Antibody variants against an arginyl tRNA synthetase N-terminal domain-containing protein

The target is an arginyl tRNA synthetase N-terminal domain-containing protein from Altarchaeum: MQELRNLTKMLSNIKTRILSELRKFDKNASCEFSEHCDFTSTLAFKLAKKQNKNPANIAEEIVHKISYDLKDAVKVKAVNGYLNFYLTDKFYSEILPEIPDFKFEKQEKII

The starting antibody Fv has a heavy chain (HC) and a light chain (LC), each numbered sequentially: VH: QVQLVQSGAEVKKPGASVKVSCKAFGYTFTDNSLHWVRQAPGQGLEWVGWISPIRGRKNYAQKFQGRVTMTRDTSISTAYMELSRLRSDDTAVYYCARLQPDLHVLDIWGQGTMVTVSS VL: DIQMTQSPSSVSASVGDRVTIACRASESDSFLFNWYQQRPGKAPQLLIYALYMLQSGVPSRFSGSGSGTDFTLTINSLQPEDFATYYCQQKQGFTWTFGGGTKLEIK

All structures and mutational effects described here come from computation, and none has been measured experimentally.

The first design carries HC S33→F/L103→W. HC S33 only grazes target E35, while HC L103 rests on target N80 and hydrogen-bonds through its backbone to target Y82. Predicted binding is essentially unchanged. HC F33 now lies against target E35, but HC H35 loses its hydrogen bond there, and HC W103 simply repeats the leucine's contacts. The starting Fv remains the template, the best design so far and the basis for the next.

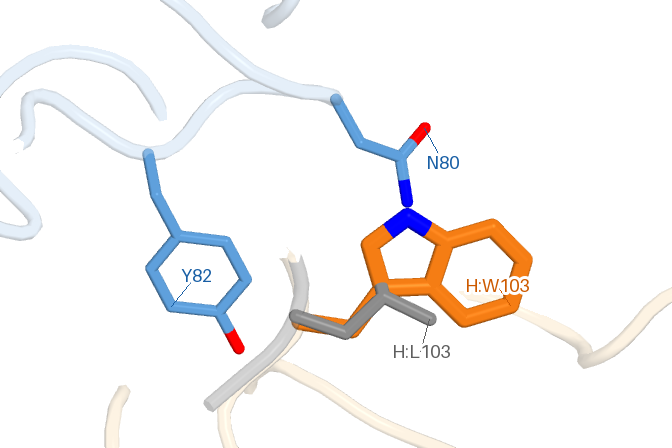
HC L103→W beside target N80 and Y82, with the old side chain gray, the new one orange and target residues blue. Here and below, any dashes link polar atoms that lie close in one sampled model; only those that persist from model to model count as bonds in the text.

LC F31→H replaces a ring that sits against target T42, F45 and K46. The modelled interaction gets much weaker, and no reliable binding arrangement emerges. Histidine is smaller and more polar than phenylalanine, and probably covers target F45 and the hydrocarbon stem of K46 poorly.

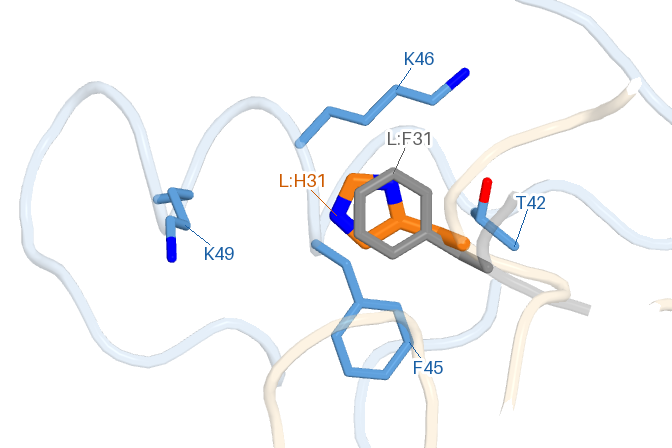
LC F31→H with target T42, F45, K46 and K49.

LC S28→T adds a methyl group to a residue that just reaches target E32. The predicted effect is neutral. Threonine makes the same marginal contact, although LC F94 slips off target E35, and the template is kept.

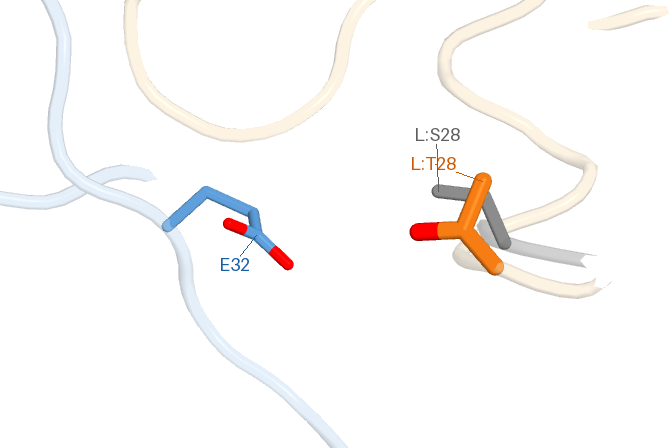
LC S28→T near target E32.

HC S33→G removes the side chain that brushes target E35. The modelled interaction holds steady, so the template stays. Glycine makes no lasting contact, and the tolerance of its missing side chain suggests that serine contributes little in this template.

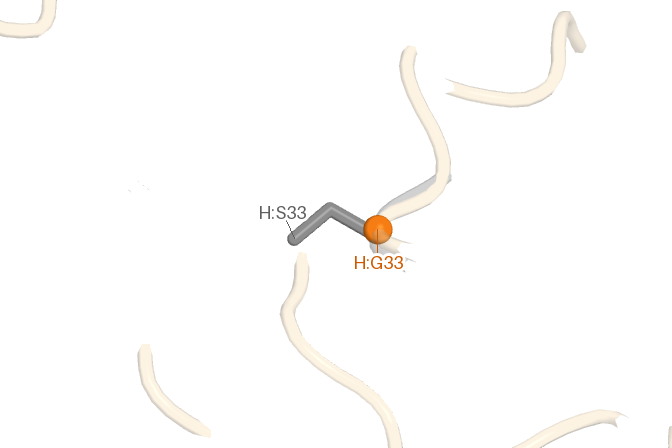
HC S33→G, with the old binder laid onto the new pose and no target residue close enough to draw.

HC R57→Y changes a CDR-H2 residue with no persistent target contact. The mutation is predicted to weaken binding, and the variant cannot be placed on the target with confidence. The template's contacts do not explain this loss.

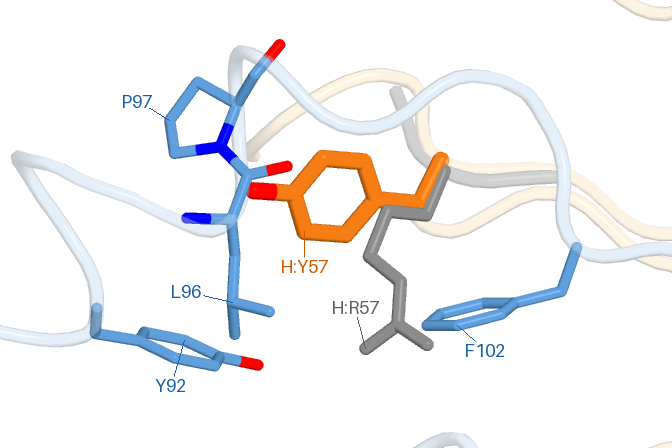
HC R57→Y laid onto the template's pose, with target Y92, L96, P97 and F102.

The next design combines HC W50→H/LC F94→Y. Both original rings touch target E35, and LC F94 also lies along target F33 and S34. Predicted binding stays about level, and neither mutation is retained. The antibody shifts, keeping those contacts while LC Y94 reaches target F104 and E108, but LC D29 leaves target T42. The gains and losses may cancel.

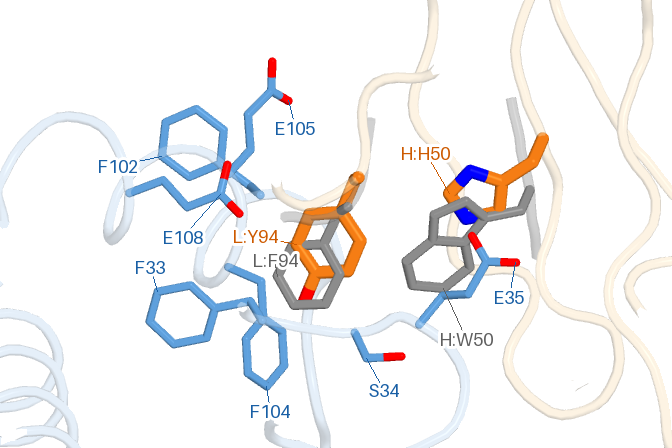
HC W50→H/LC F94→Y with target F33, S34, E35, F104 and E108.

LC M53→W alters a residue nestled against target F45 and P55. The predicted effect is negative. No dependable complex is obtained, perhaps because a rigid indole cannot fit where the flexible methionine does.

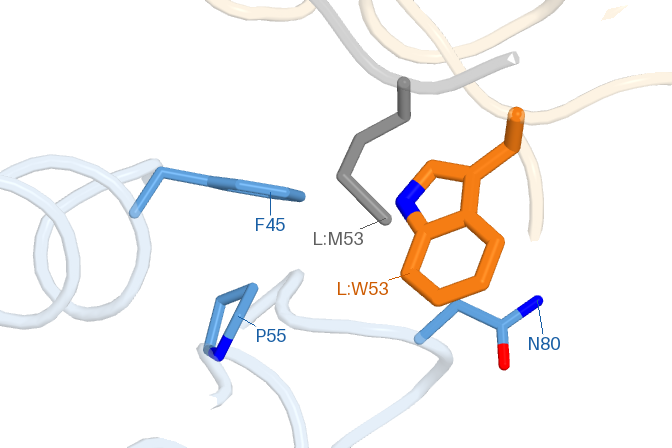
LC M53→W with target F45, P55 and N80.

LC A50→M lengthens a side chain that also meets target F45. Predicted binding weakens sharply, and the antibody's placement becomes uncertain. The likely reason is crowding, with room here for a methyl group but too little for methionine.

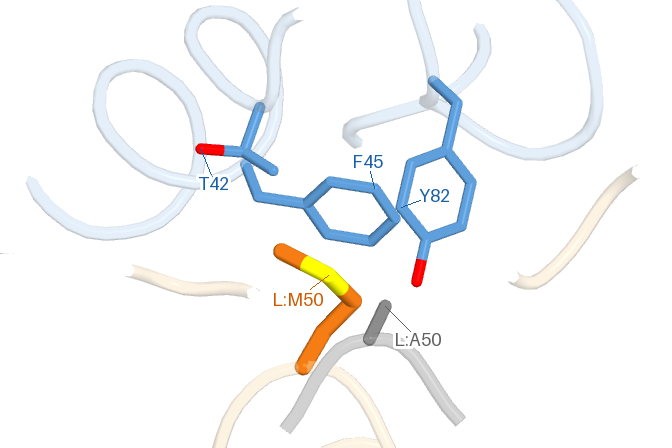
LC A50→M with target T42, F45 and Y82.

HC H104→Y changes a CDR-H3 residue that hydrogen-bonds to target S34, T40 and N84 and leans on T40 and Y82. The modelled interaction gets stronger, and this design becomes the template. Tyrosine keeps the bonds to target S34 and N84, gives up the one to T40, and packs against S34 as well as T40 and Y82. As the antibody shifts, LC Y49 meets target F45, and HC D102 replaces HC L103 against target N80. The larger ring probably fills this site on the target's strands better while still offering a polar group.

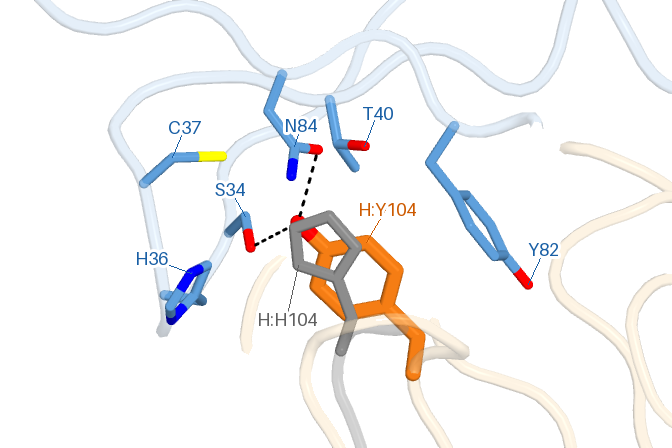
HC H104→Y among target S34, H36, C37, T40, Y82 and N84.

LC D29→Y replaces an aspartate that touches and hydrogen-bonds to target T42 but lies near the like charge of target E32. The predicted effect is negligible, and the aspartate stays. Tyrosine finds no stable partner, while LC K91 gains a salt bridge to target E32. Relief of repulsion may offset the lost hydrogen bond.

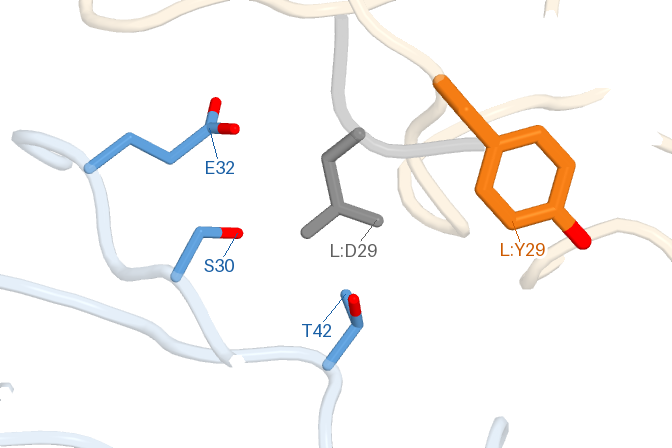
LC D29→Y with target S30, E32 and T42.

LC L32→F enlarges a hydrophobic residue lying against target E32 and T42. The mutation is predicted to strengthen binding and joins the template. Phenylalanine keeps both contacts and extends to target T40 and Y82, apparently completing the packing around the patch that HC Y104 occupies. Elsewhere, HC S33 gains a hydrogen bond to target E35, and LC D29 lets go of target T42.

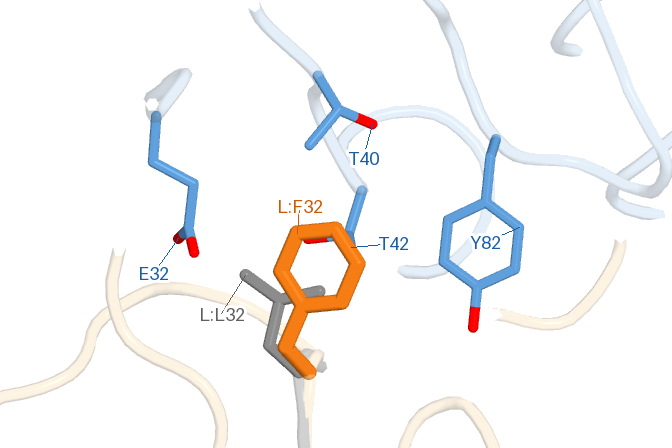
LC L32→F with target E32, T40, T42 and Y82.

HC W50→K/P101→D puts charges in place of residues that rest on target E35 and H36, respectively. The predicted effect is strongly negative. HC K50 still touches target E35 but forms no salt bridge, and HC D101 has no steady contact. Losing the broad indole, losing proline's restraint on the loop, or burying unpaired charges could each be responsible, and this design cannot separate them.

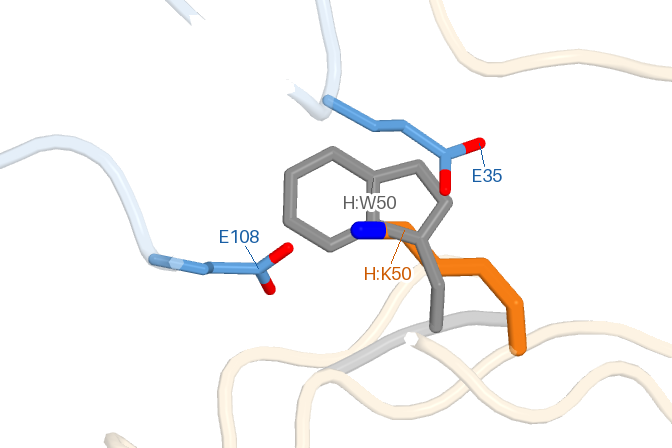
HC W50→K with target E35 and E108.

In HC L103→M/LC G93→N, the leucine being replaced touches target N80, and the two original backbones hydrogen-bond to target Y82 and E32, respectively. The predicted effect is positive, so both mutations enter the template. The backbone bonds survive, although HC M103 no longer packs against target N80. LC N93 adds a hydrogen bond to the backbone of target F33 and lies against F33 and E108. Further hydrogen bonds link HC Y104 to target T40 and LC Y49 to target N80. The asparagine's contacts offer a plausible explanation, but neither mutation is tested alone.

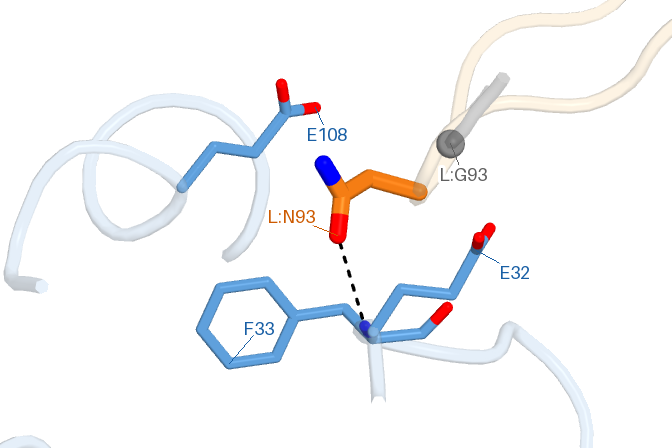
LC G93→N with target E32, F33 and E108.

LC F94→G removes a ring that now spans target F33, S34, E35 and F104. The modelled interaction gets weaker. Glycine forms a main-chain hydrogen bond with target F33, and HC W50 comes against target F33 and S34, but these seem not to replace the aromatic surface. HC S33 also loses its bond to target E35.

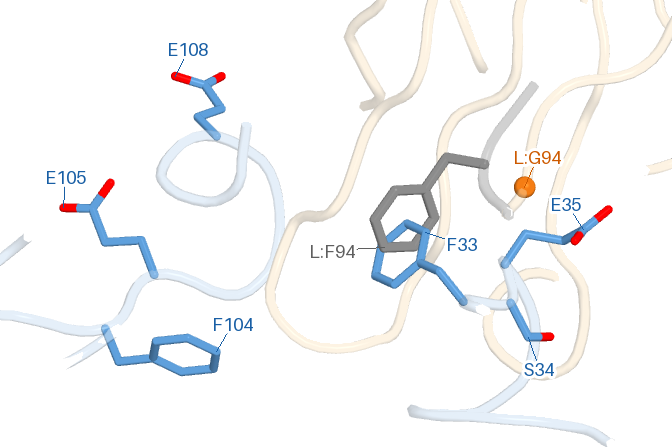
LC F94→G with target F33, S34, E35, F104, E105 and E108.

LC D29→Q/S30→T alters neighbors in CDR-L1. In this template the aspartate touches target N28 and forms a salt bridge with target K46, while the serine skims target S30, E32 and T42. Predicted binding hardly moves, and the pair is not carried forward. Glutamine loses the aspartate's contacts, threonine stays peripheral, and LC F31 reaches target K49. The salt bridge therefore appears dispensable.

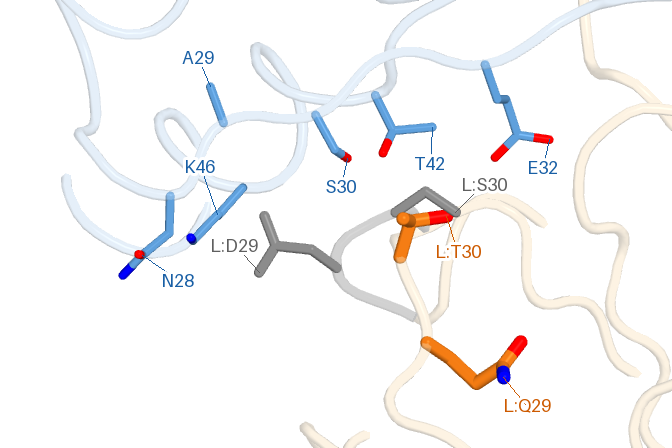
LC D29→Q/S30→T with target N28, A29, S30, E32, T42 and K46.

HC Y104→H restores histidine where tyrosine hydrogen-bonds to target S34, T40 and N84 and presses against S34, H36, T40 and Y82. The reversal is predicted to weaken binding. Histidine makes the same hydrogen bonds but loses the packing against target S34 and H36, and bonds from other antibody residues to target E35 and N80 disappear. This supports the inference that tyrosine's advantage lies in its fuller fit.

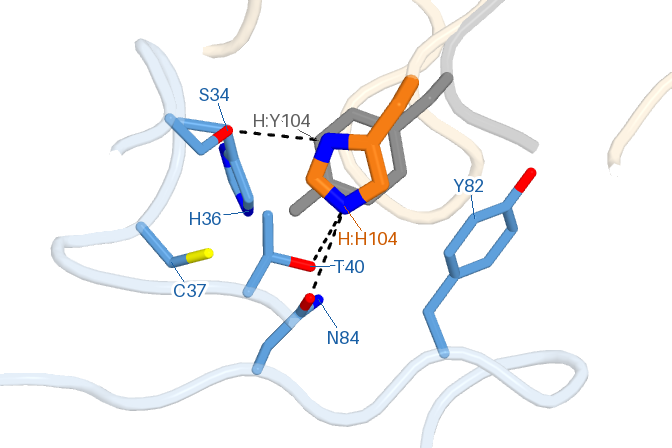
HC Y104→H among target S34, H36, C37, T40, Y82 and N84.

The best design overall carries HC L103→M/H104→Y and LC L32→F/G93→N. Its interface is modelled with confidence, and its predicted binding is much stronger than that of the starting Fv.

Its sequence is: VH: QVQLVQSGAEVKKPGASVKVSCKAFGYTFTDNSLHWVRQAPGQGLEWVGWISPIRGRKNYAQKFQGRVTMTRDTSISTAYMELSRLRSDDTAVYYCARLQPDMYVLDIWGQGTMVTVSS VL: DIQMTQSPSSVSASVGDRVTIACRASESDSFFFNWYQQRPGKAPQLLIYALYMLQSGVPSRFSGSGSGTDFTLTINSLQPEDFATYYCQQKQNFTWTFGGGTKLEIK

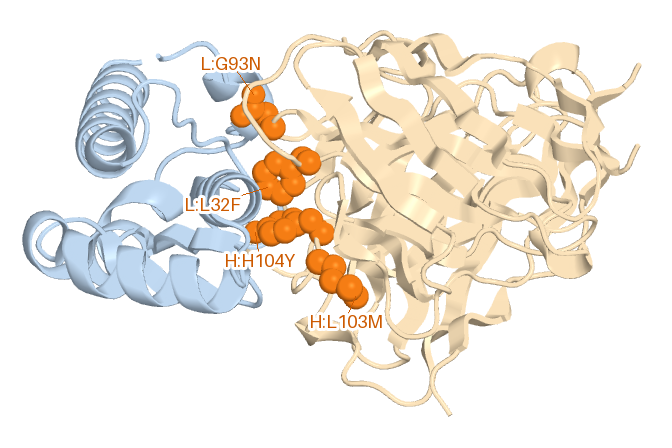
The whole final complex, with the target pale blue, the binder pale orange and side chains that differ from the start as orange spheres.

Against this target, the predictions favor aromatic side chains over target T40 and Y82: tyrosine at HC 104, which also hydrogen-bonds to the surrounding polar residues, and phenylalanine at LC 32. Along target E32 to H36, they favor an aromatic ring at LC 94 and retention of the HC W50 and P101 pair, with HC S33, HC H35 and LC W96 supplying hydrogen bonds to target E35. Asparagine at LC 93 is favored together with methionine at HC 103. Around target F45, the preferred groups are nonpolar and closely sized, namely LC F31, A50 and M53.

The predictions argue against extra bulk at LC 50 or 53, histidine at LC 31, glycine at LC 94, tyrosine in place of HC R57, and the combination of lysine at HC 50 with aspartate at HC 101. LC 28 to 30 tolerate the mutations tried, but offer no predicted gain.